User: The target, an actinomycete dihydrodiol dehydrogenase or one domain of it, has its very first residue, a methionine, in the binding site. The binder is a nanobody.

Target: MKPVGEPITVANEFTEVVVQRVDTRNGSRLLITAPRTGQSISLDALEVEALTWQNPRTLAAMVGNSRAPLLPDEPEGRDDGLA

Starting nanobody: QVQLQESGGGLVQAGGSLRLSCAASERLSDILAMGWFRQGPGKEREFAAAIELVVDITYYADSVKGRFTISRDNDKNTVYLQMNSLKPDDTAVYYCAADDNIDGVNVYRPKDYKYWGQGTQVTVSS

Predicted structure:
């Protein structure tokens, strides 16, 4: 994962996110990090484009269901690192 | 495939210091996050500290803030945990963990880390 350019901080009185373009073998992505929660995700170009089709109601539902995905995570089996 | 090797554990008196090292078999530029978790006697494994290596952001458990410092040396593919003002409650096996998943991570969640070291014992005597 190769960072490209300077990171961008987007913040308000409630939260802060750091956005970093990264280059991978499969193309460029946006790495989005929320330092206050320790959460990060990277989005490819199709995922970023999908955001442009959303509306304020969809985004409000995501914010109202904070710290959880709208759809459940897929099971990953034993993943505590010691088992 | 990331292999992790911890070192620097041992016995120390309360108030003392230790520095743990975690050497990775891959370049740190290929790793999204590295963290330290610890497991005391009869306790569950708990988060101690982490670093997001792409954006260089550090994270600490409340119980270690101000006493522990995580840092990196890219040339040595190594992450360090400097532990100062050690207390008997810091006695634990300390595990290094890493995640190279490009999709993301929550640095506090052990299950988000795919690779783990064998652990190094830290014992703090009163």
């Amino acid at each position: 994962m190769k960072p490209v350019g300077e990171p961008i901080t987007v913040a308000n009185e409630f939260t802060e996110v750091v956005v970093q373009r990264v280059d991978t073998r499969n193309g460029s992505r946006l790495l989005i990090t929320a330092p206050r929660t320790g959460q990060s995700i990277s989005l490819d170009a199709l995922e970023v484009e999908a955001l442009t089709w959303q509306n304020p109601r969809t985004l409000a539902a995501m914010v109202g269901n904070s710290r959880a995905p709208l759809l459940p995570d897929e099971p990953e089996g034993r993943d505590d690192g010691l088992a | 495939q990331v292999q992790l090797q911890e070192s620097g554990g041992g016995l120390v008196q309360a108030g003392g210091s230790l520095r743990l090292s975690c050497a990775a078999s891959e370049r740190l530029s290929d790793i999204l996050a590295m963290g330290w978790f610890r497991q005391g006697p009869g306790k569950e494994r708990e988060f101690a500290a982490a670093i997001e290596l792409v954006v260089d952001i550090t994270y600490y458990a409340d119980s270690v803030k101000g006493r522990f410092t995580i840092s990196r040396d890219n040339d040595k593919n190594t992450v360090y945990l400097q532990m100062n003002s050690l207390k008997p409650d810091d006695t634990a096996v300390y595990y290094c963990a890493a995640d190279d998943n490009i999709d993301g991570v929550n640095v506090y969640r052990p299950k988000d880390y795919k690779y783990w070291g064998q652990g190094t014992q830290v014992t703090v005597s009163s």

How do they meet?

Reply: The nanobody's CDR3 forms backbone hydrogen bonds along the target strand from G38 to S42, while CDR1 and CDR2 cover neighbouring side chains, including target M1 and L31. Numbering is sequential along each chain. All structures and binding effects here are computed, not measured, and may be mistaken.

User: What does the nanobody swap G104L, in CDR3, do?

Reply: The predicted effect is negative. Glycine only grazes target S40, I41 and S42, and leucine does no more against Q39, S40 and I41, while binder Y59 loses target G38. The extra bulk seems to find no useful seat here.

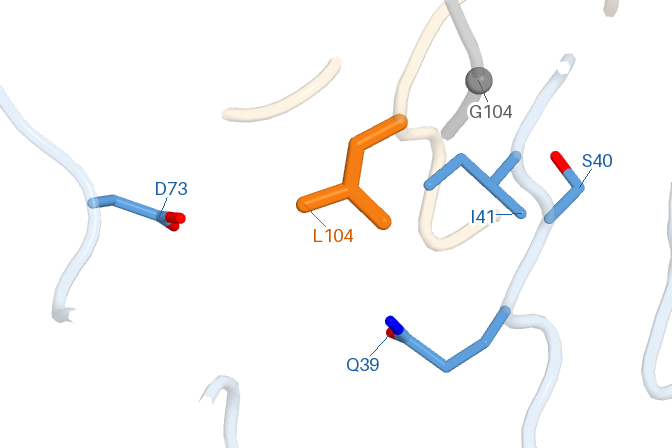
Close-up of G104L by target Q39, S40 and I41, with the old side chain gray, the new one orange and target residues blue. These views use one predicted model apiece and draw its polar contacts as dashes; a bond that most other predictions lack is treated as absent in the text.

User: And E52D, in CDR2?

Reply: Predicted binding is unchanged. Glutamate hydrogen-bonds to target T33, which the shorter aspartate hardly reaches, so that bond appears to count for little. The starting design remains the running best.

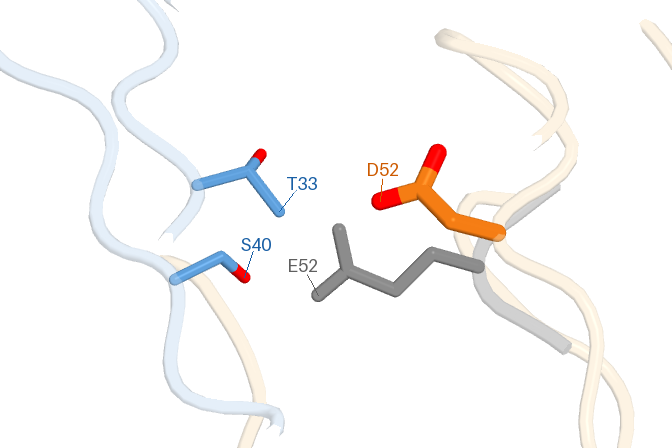
E52D beside target T33 and S40.

User: What about V54I, in the same loop?

Reply: This candidate is level by the score. Both side chains rest against the greasy target M1 and L31, and the added carbon finds no new partner. Valine stays.

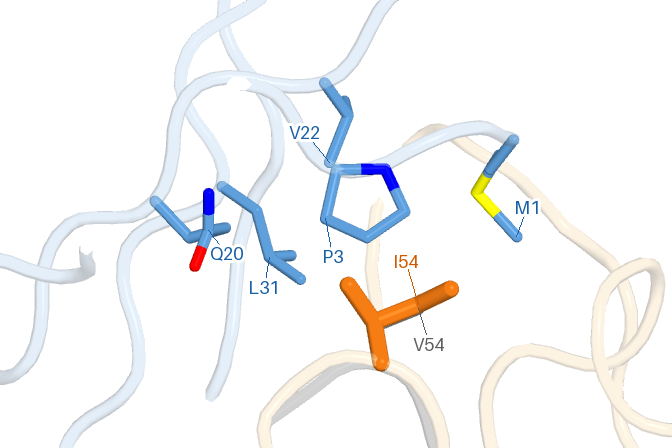
V54I near target M1, V22 and L31.

User: How does N106R fare in CDR3?

Reply: It is expected to reduce affinity. Arginine still lies against target Q39 and gains a salt bridge to target D73, but gives up asparagine's hydrogen bond to Q39. The short amide's bond may be worth more than a charge pair on a long, flexible side chain.

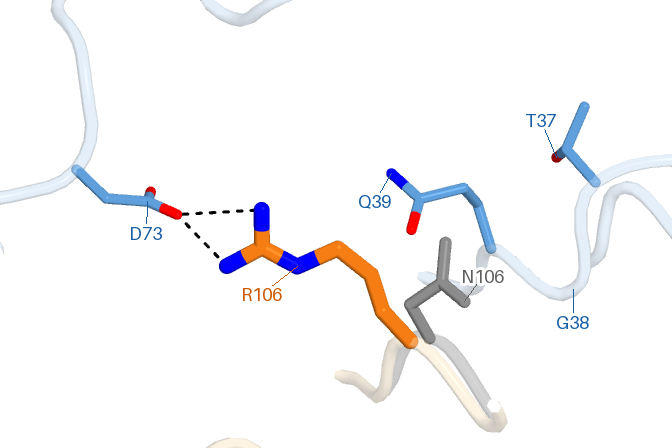
N106R with target Q39 and D73.

User: What happens with V55L in CDR2 plus V105F in CDR3?

Reply: The candidate is predicted to bind more tightly and becomes the running best. V55 touches target Q20, whereas leucine also reaches the nonpolar P7 and V18. F105 keeps the backbone-to-backbone bond with target S40, though another bond to S40 goes, and backbone pairing with target S42 shifts from binder D103 to I102. Wider hydrophobic coverage is a plausible cause, but neither swap can be credited alone.

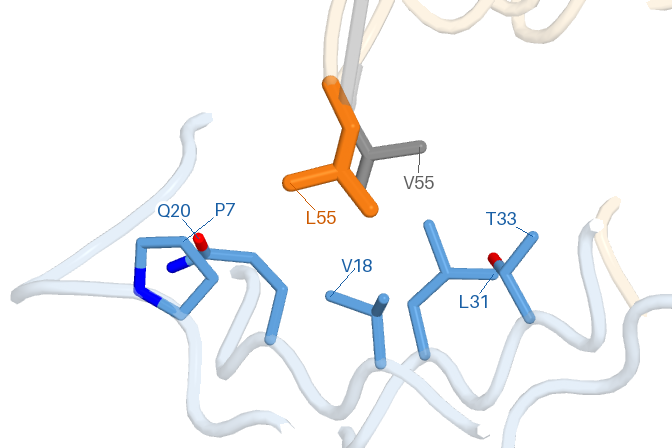
V55L among target P7, V18 and Q20.

User: And D99E, in CDR3?

Reply: Predicted binding is improved, so this joins the running best. Neither acid makes lasting contact with the target, which leaves the gain unexplained by the contacts.

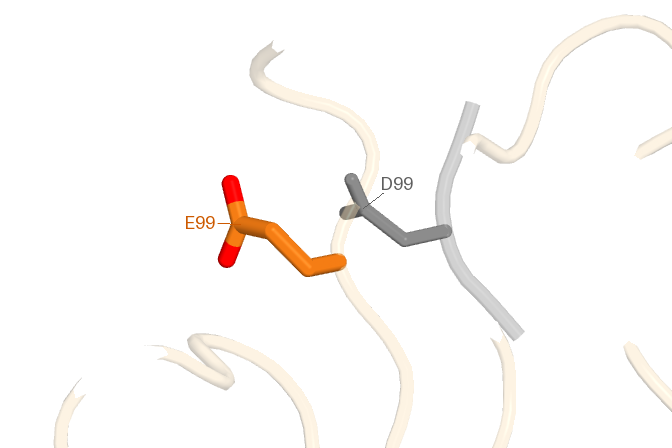
D99E, with no target residue close enough to be drawn.

User: What about I102V with F105I, both in CDR3?

Reply: The pair is inferior by the score. I102 lies against target M1 and S42 and pairs with the S42 backbone. Valine touches M1 and R29 and keeps a hydrogen bond to S42, but loses the backbone pairing. I105 bonds to target S40 as phenylalanine does. Either smaller side chain could be responsible.

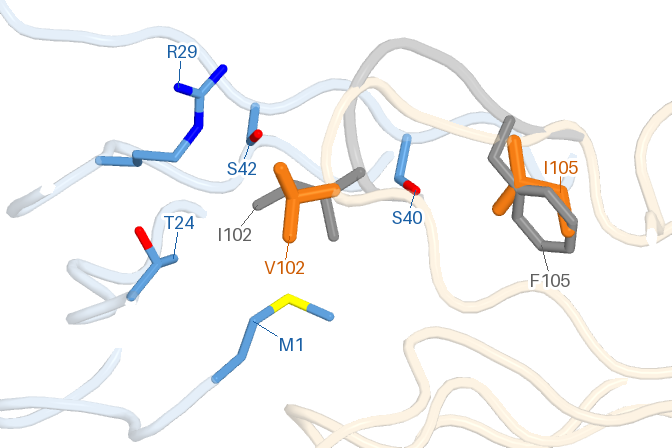
I102V and F105I with target M1, R29, S40 and S42.

User: Does S29A, in CDR1, make a difference?

Reply: The predicted effect is neutral. This position hydrogen-bonds to target M1 backbone to backbone, which alanine can do just as well. Serine stays.

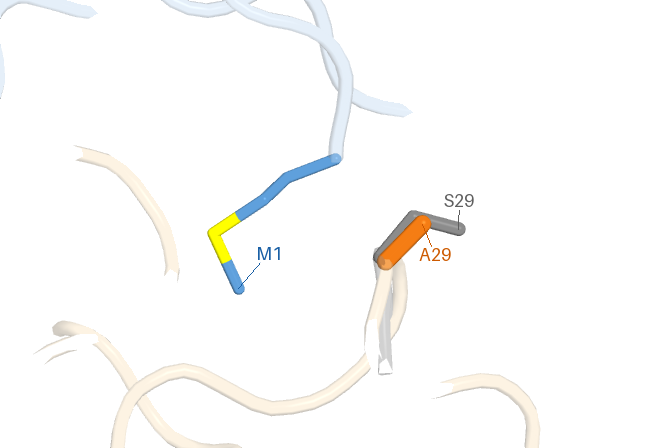
S29A next to target M1.

User: How about V107Q together with P110H, in CDR3?

Reply: That candidate is predicted to bind more weakly. Glutamine preserves valine's contact and backbone bond with target G38, and neither residue at 110 engages the target steadily. However, binder D103 loses its salt bridge to target R29. The loop may be disturbed, though the swaps cannot be told apart.

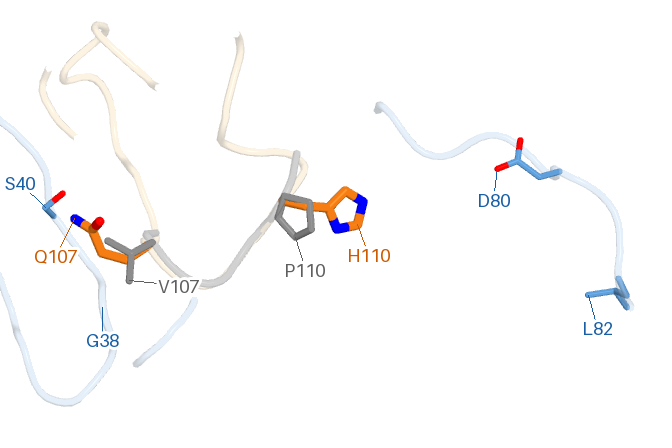
V107Q and P110H with target G38, S40, D80 and L82.

User: What does G104P do?

Reply: Predicted binding is reduced. Proline meets target I41 more fully than glycine, but binder D103 loses its salt bridge to target R29, and binder N106 no longer lies against target Q39. Proline's ring restricts the backbone, which may sit badly in a loop that follows a strand.

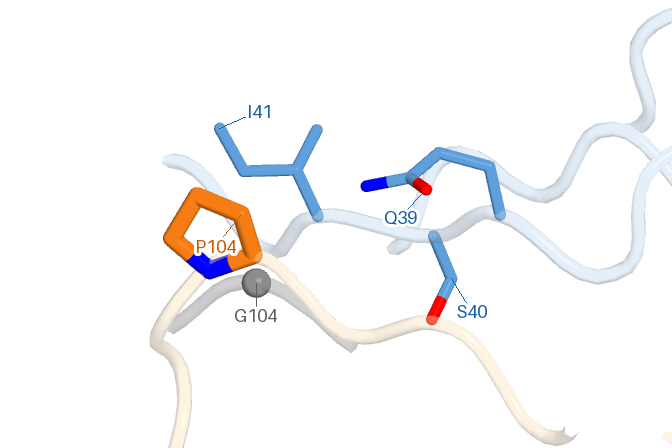
G104P along target Q39, S40 and I41.

User: And V54I combined with K111E in CDR3?

Reply: Expected affinity is about the same. Isoleucine covers target M1 and L31 as valine does. Lysine only brushes target E76, and glutamate has no lasting partner. Binder E52 loses its bond to target T33 at no evident cost. Neither swap is kept.

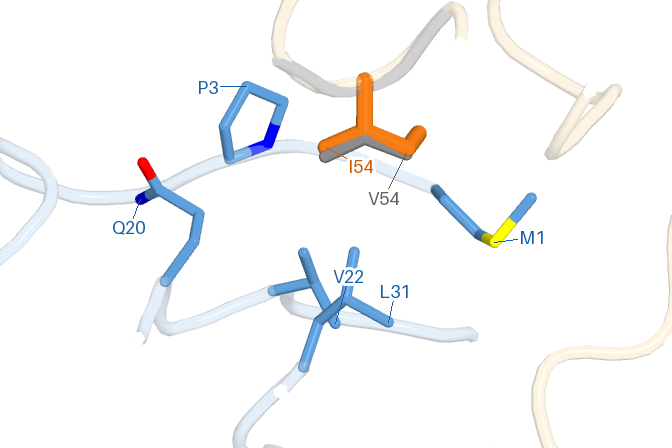
V54I beside target M1, V22 and L31.

User: What about Y108S, in CDR3?

Reply: The predicted effect is negative. Tyrosine lies over target T37 and G38, and serine loses both. Binder bonds to target T33, S42 and R29 also go. Glycine leaves its backbone exposed for a flat ring to cover, so the tyrosine may steady the wider interface.

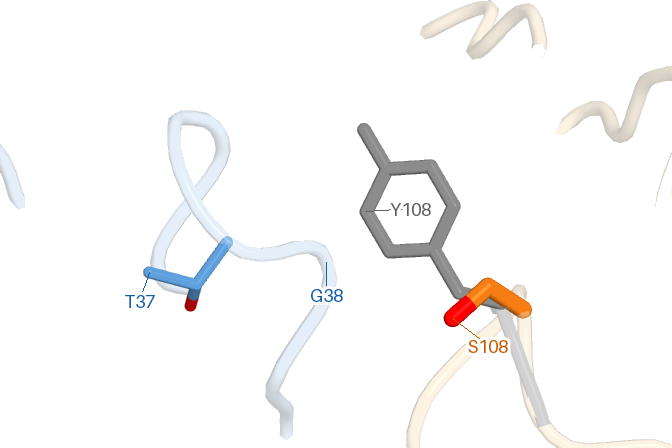
Y108S by target T37 and G38.

User: How does I102Q compare?

Reply: It ties by the score and is not kept. Glutamine trades isoleucine's contact with target M1 for R29 and retains the S42 backbone pairing, which may matter more than hydrophobicity here. Binder D103's salt bridge to R29 disappears too, so that loss alone need not be costly.

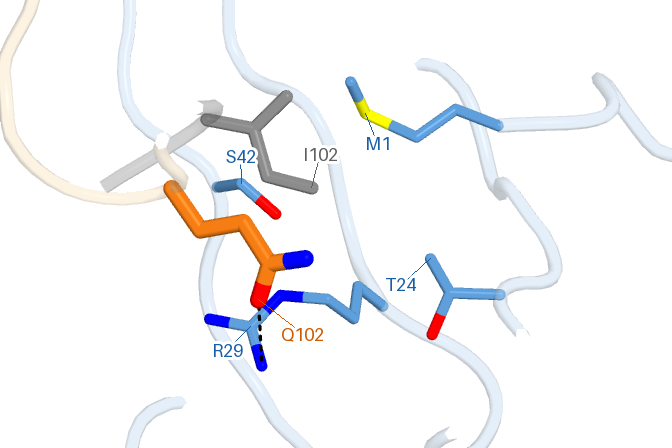
I102Q with target M1, R29 and S42.

User: And Y59L, in CDR2?

Reply: This is expected to reduce affinity. Tyrosine spans target P35 and G38, while leucine reaches only P35. Binder N106 and Y108 gain contacts on that target loop, but these apparently cannot replace the broad ring.

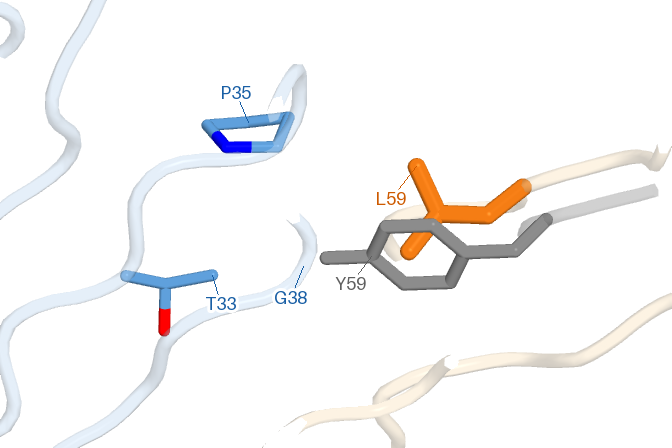
Y59L near target P35 and G38.

User: What happens with L55G?

Reply: The candidate is inferior by the score. Without a side chain, the position leaves target P7, V18 and Q20 uncovered, and new contacts from binder E52 and I57 to target T33 do not compensate. This suggests the patch favors hydrophobic bulk.

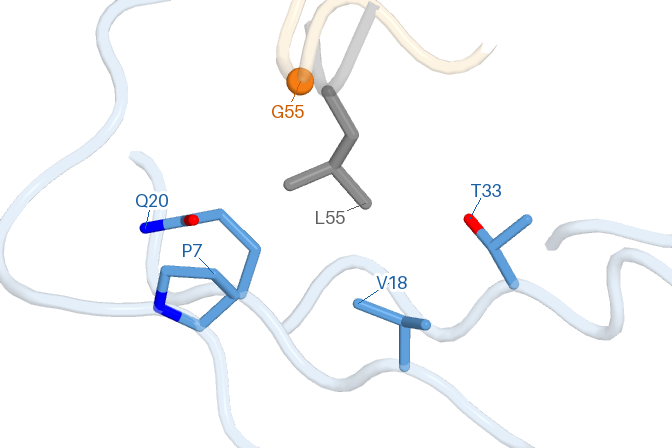
L55G facing target P7, V18 and Q20.

User: What does G104L do on the current running best?

Reply: Here it is expected to enhance affinity, and it is carried forward. Where glycine skims target S40 and I41, leucine now settles against I41, a good hydrophobic match. Binder D103 regains backbone pairing with target S42, and binder D30 bonds to the backbone of target M1. The same swap is unfavorable in the starting design, so V55L, V105F or D99E presumably changes how the loop sits.

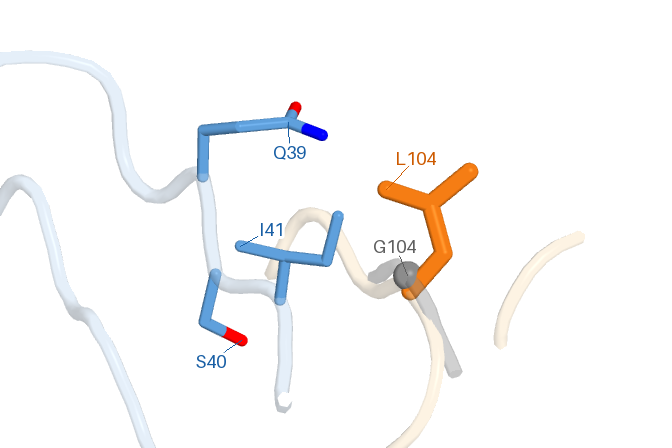
G104L beside target Q39, S40 and I41.

User: And K111E alone?

Reply: Predicted binding is unchanged. Neither residue holds a contact with the target, which probably explains why reversing the charge matters so little. Lysine stays.

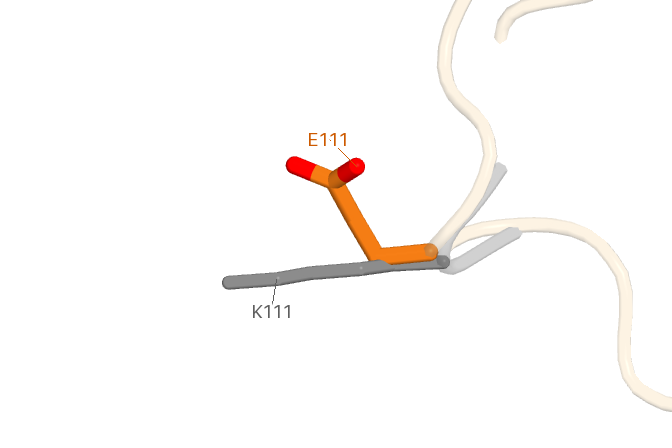
K111E, with no target residue near enough to be shown.

User: What about L32F, in CDR1?

Reply: The predicted effect is neutral, and leucine stays. Leucine touches target L31, and phenylalanine adds M1, but binder D30 and E52 lose their hydrogen bonds to target M1 and T33. Gains and losses may cancel.

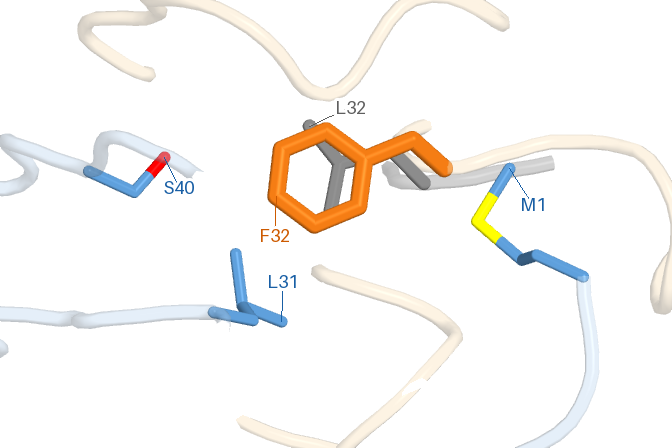
L32F with target M1 and L31.

User: How does V54I fare in this background?

Reply: Expected affinity holds steady. Isoleucine adds target V22 to valine's M1 and L31, while binder L32 loses target L31 and binder E52 its bond to target T33. The larger side chain seems only to redistribute contacts, and it is not kept.

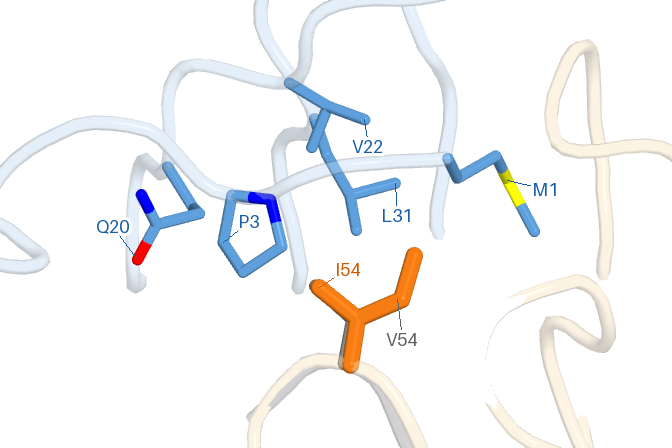
V54I among target M1, V22 and L31.

User: Which design is best overall?

Reply: The one carrying V55L, D99E, G104L and V105F. It is far superior to the starting design by the score, and its interface is predicted with confidence.

Final nanobody: QVQLQESGGGLVQAGGSLRLSCAASERLSDILAMGWFRQGPGKEREFAAAIELVLDITYYADSVKGRFTISRDNDKNTVYLQMNSLKPDDTAVYYCAAEDNIDLFNVYRPKDYKYWGQGTQVTVSS

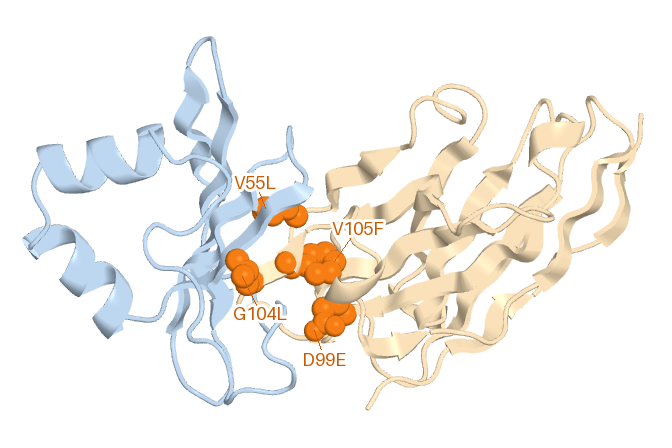
The whole final complex, with the target pale blue, the binder pale orange and side chains that differ from the start as orange spheres.

User: What does this target want from a binder?

Reply: The predictions favor a CDR3 whose backbone pairs with target G38, S40 and S42, through binder positions 107, 105, 103 and 102. Around it they favor tyrosines at 59 and 108 over the target's P35 to G38 stretch, a short amide at 106 for target Q39, and leucine at 55 on target P7, V18 and Q20. Leucine at 104 suits target I41, but only with the other retained swaps in place. Glutamate at 99 is preferred for reasons the contacts do not show, and phenylalanine at 105 is never tested alone.

Binder positions 32 and 54 accept somewhat larger hydrophobic side chains near target M1 and L31 without predicted gain, and 29, 52 and 111 tolerate the swaps tried. The predictions argue against replacing either tyrosine with something smaller, stripping the side chain from 55, putting proline at 104, or trading N106's hydrogen bond for arginine's salt bridge.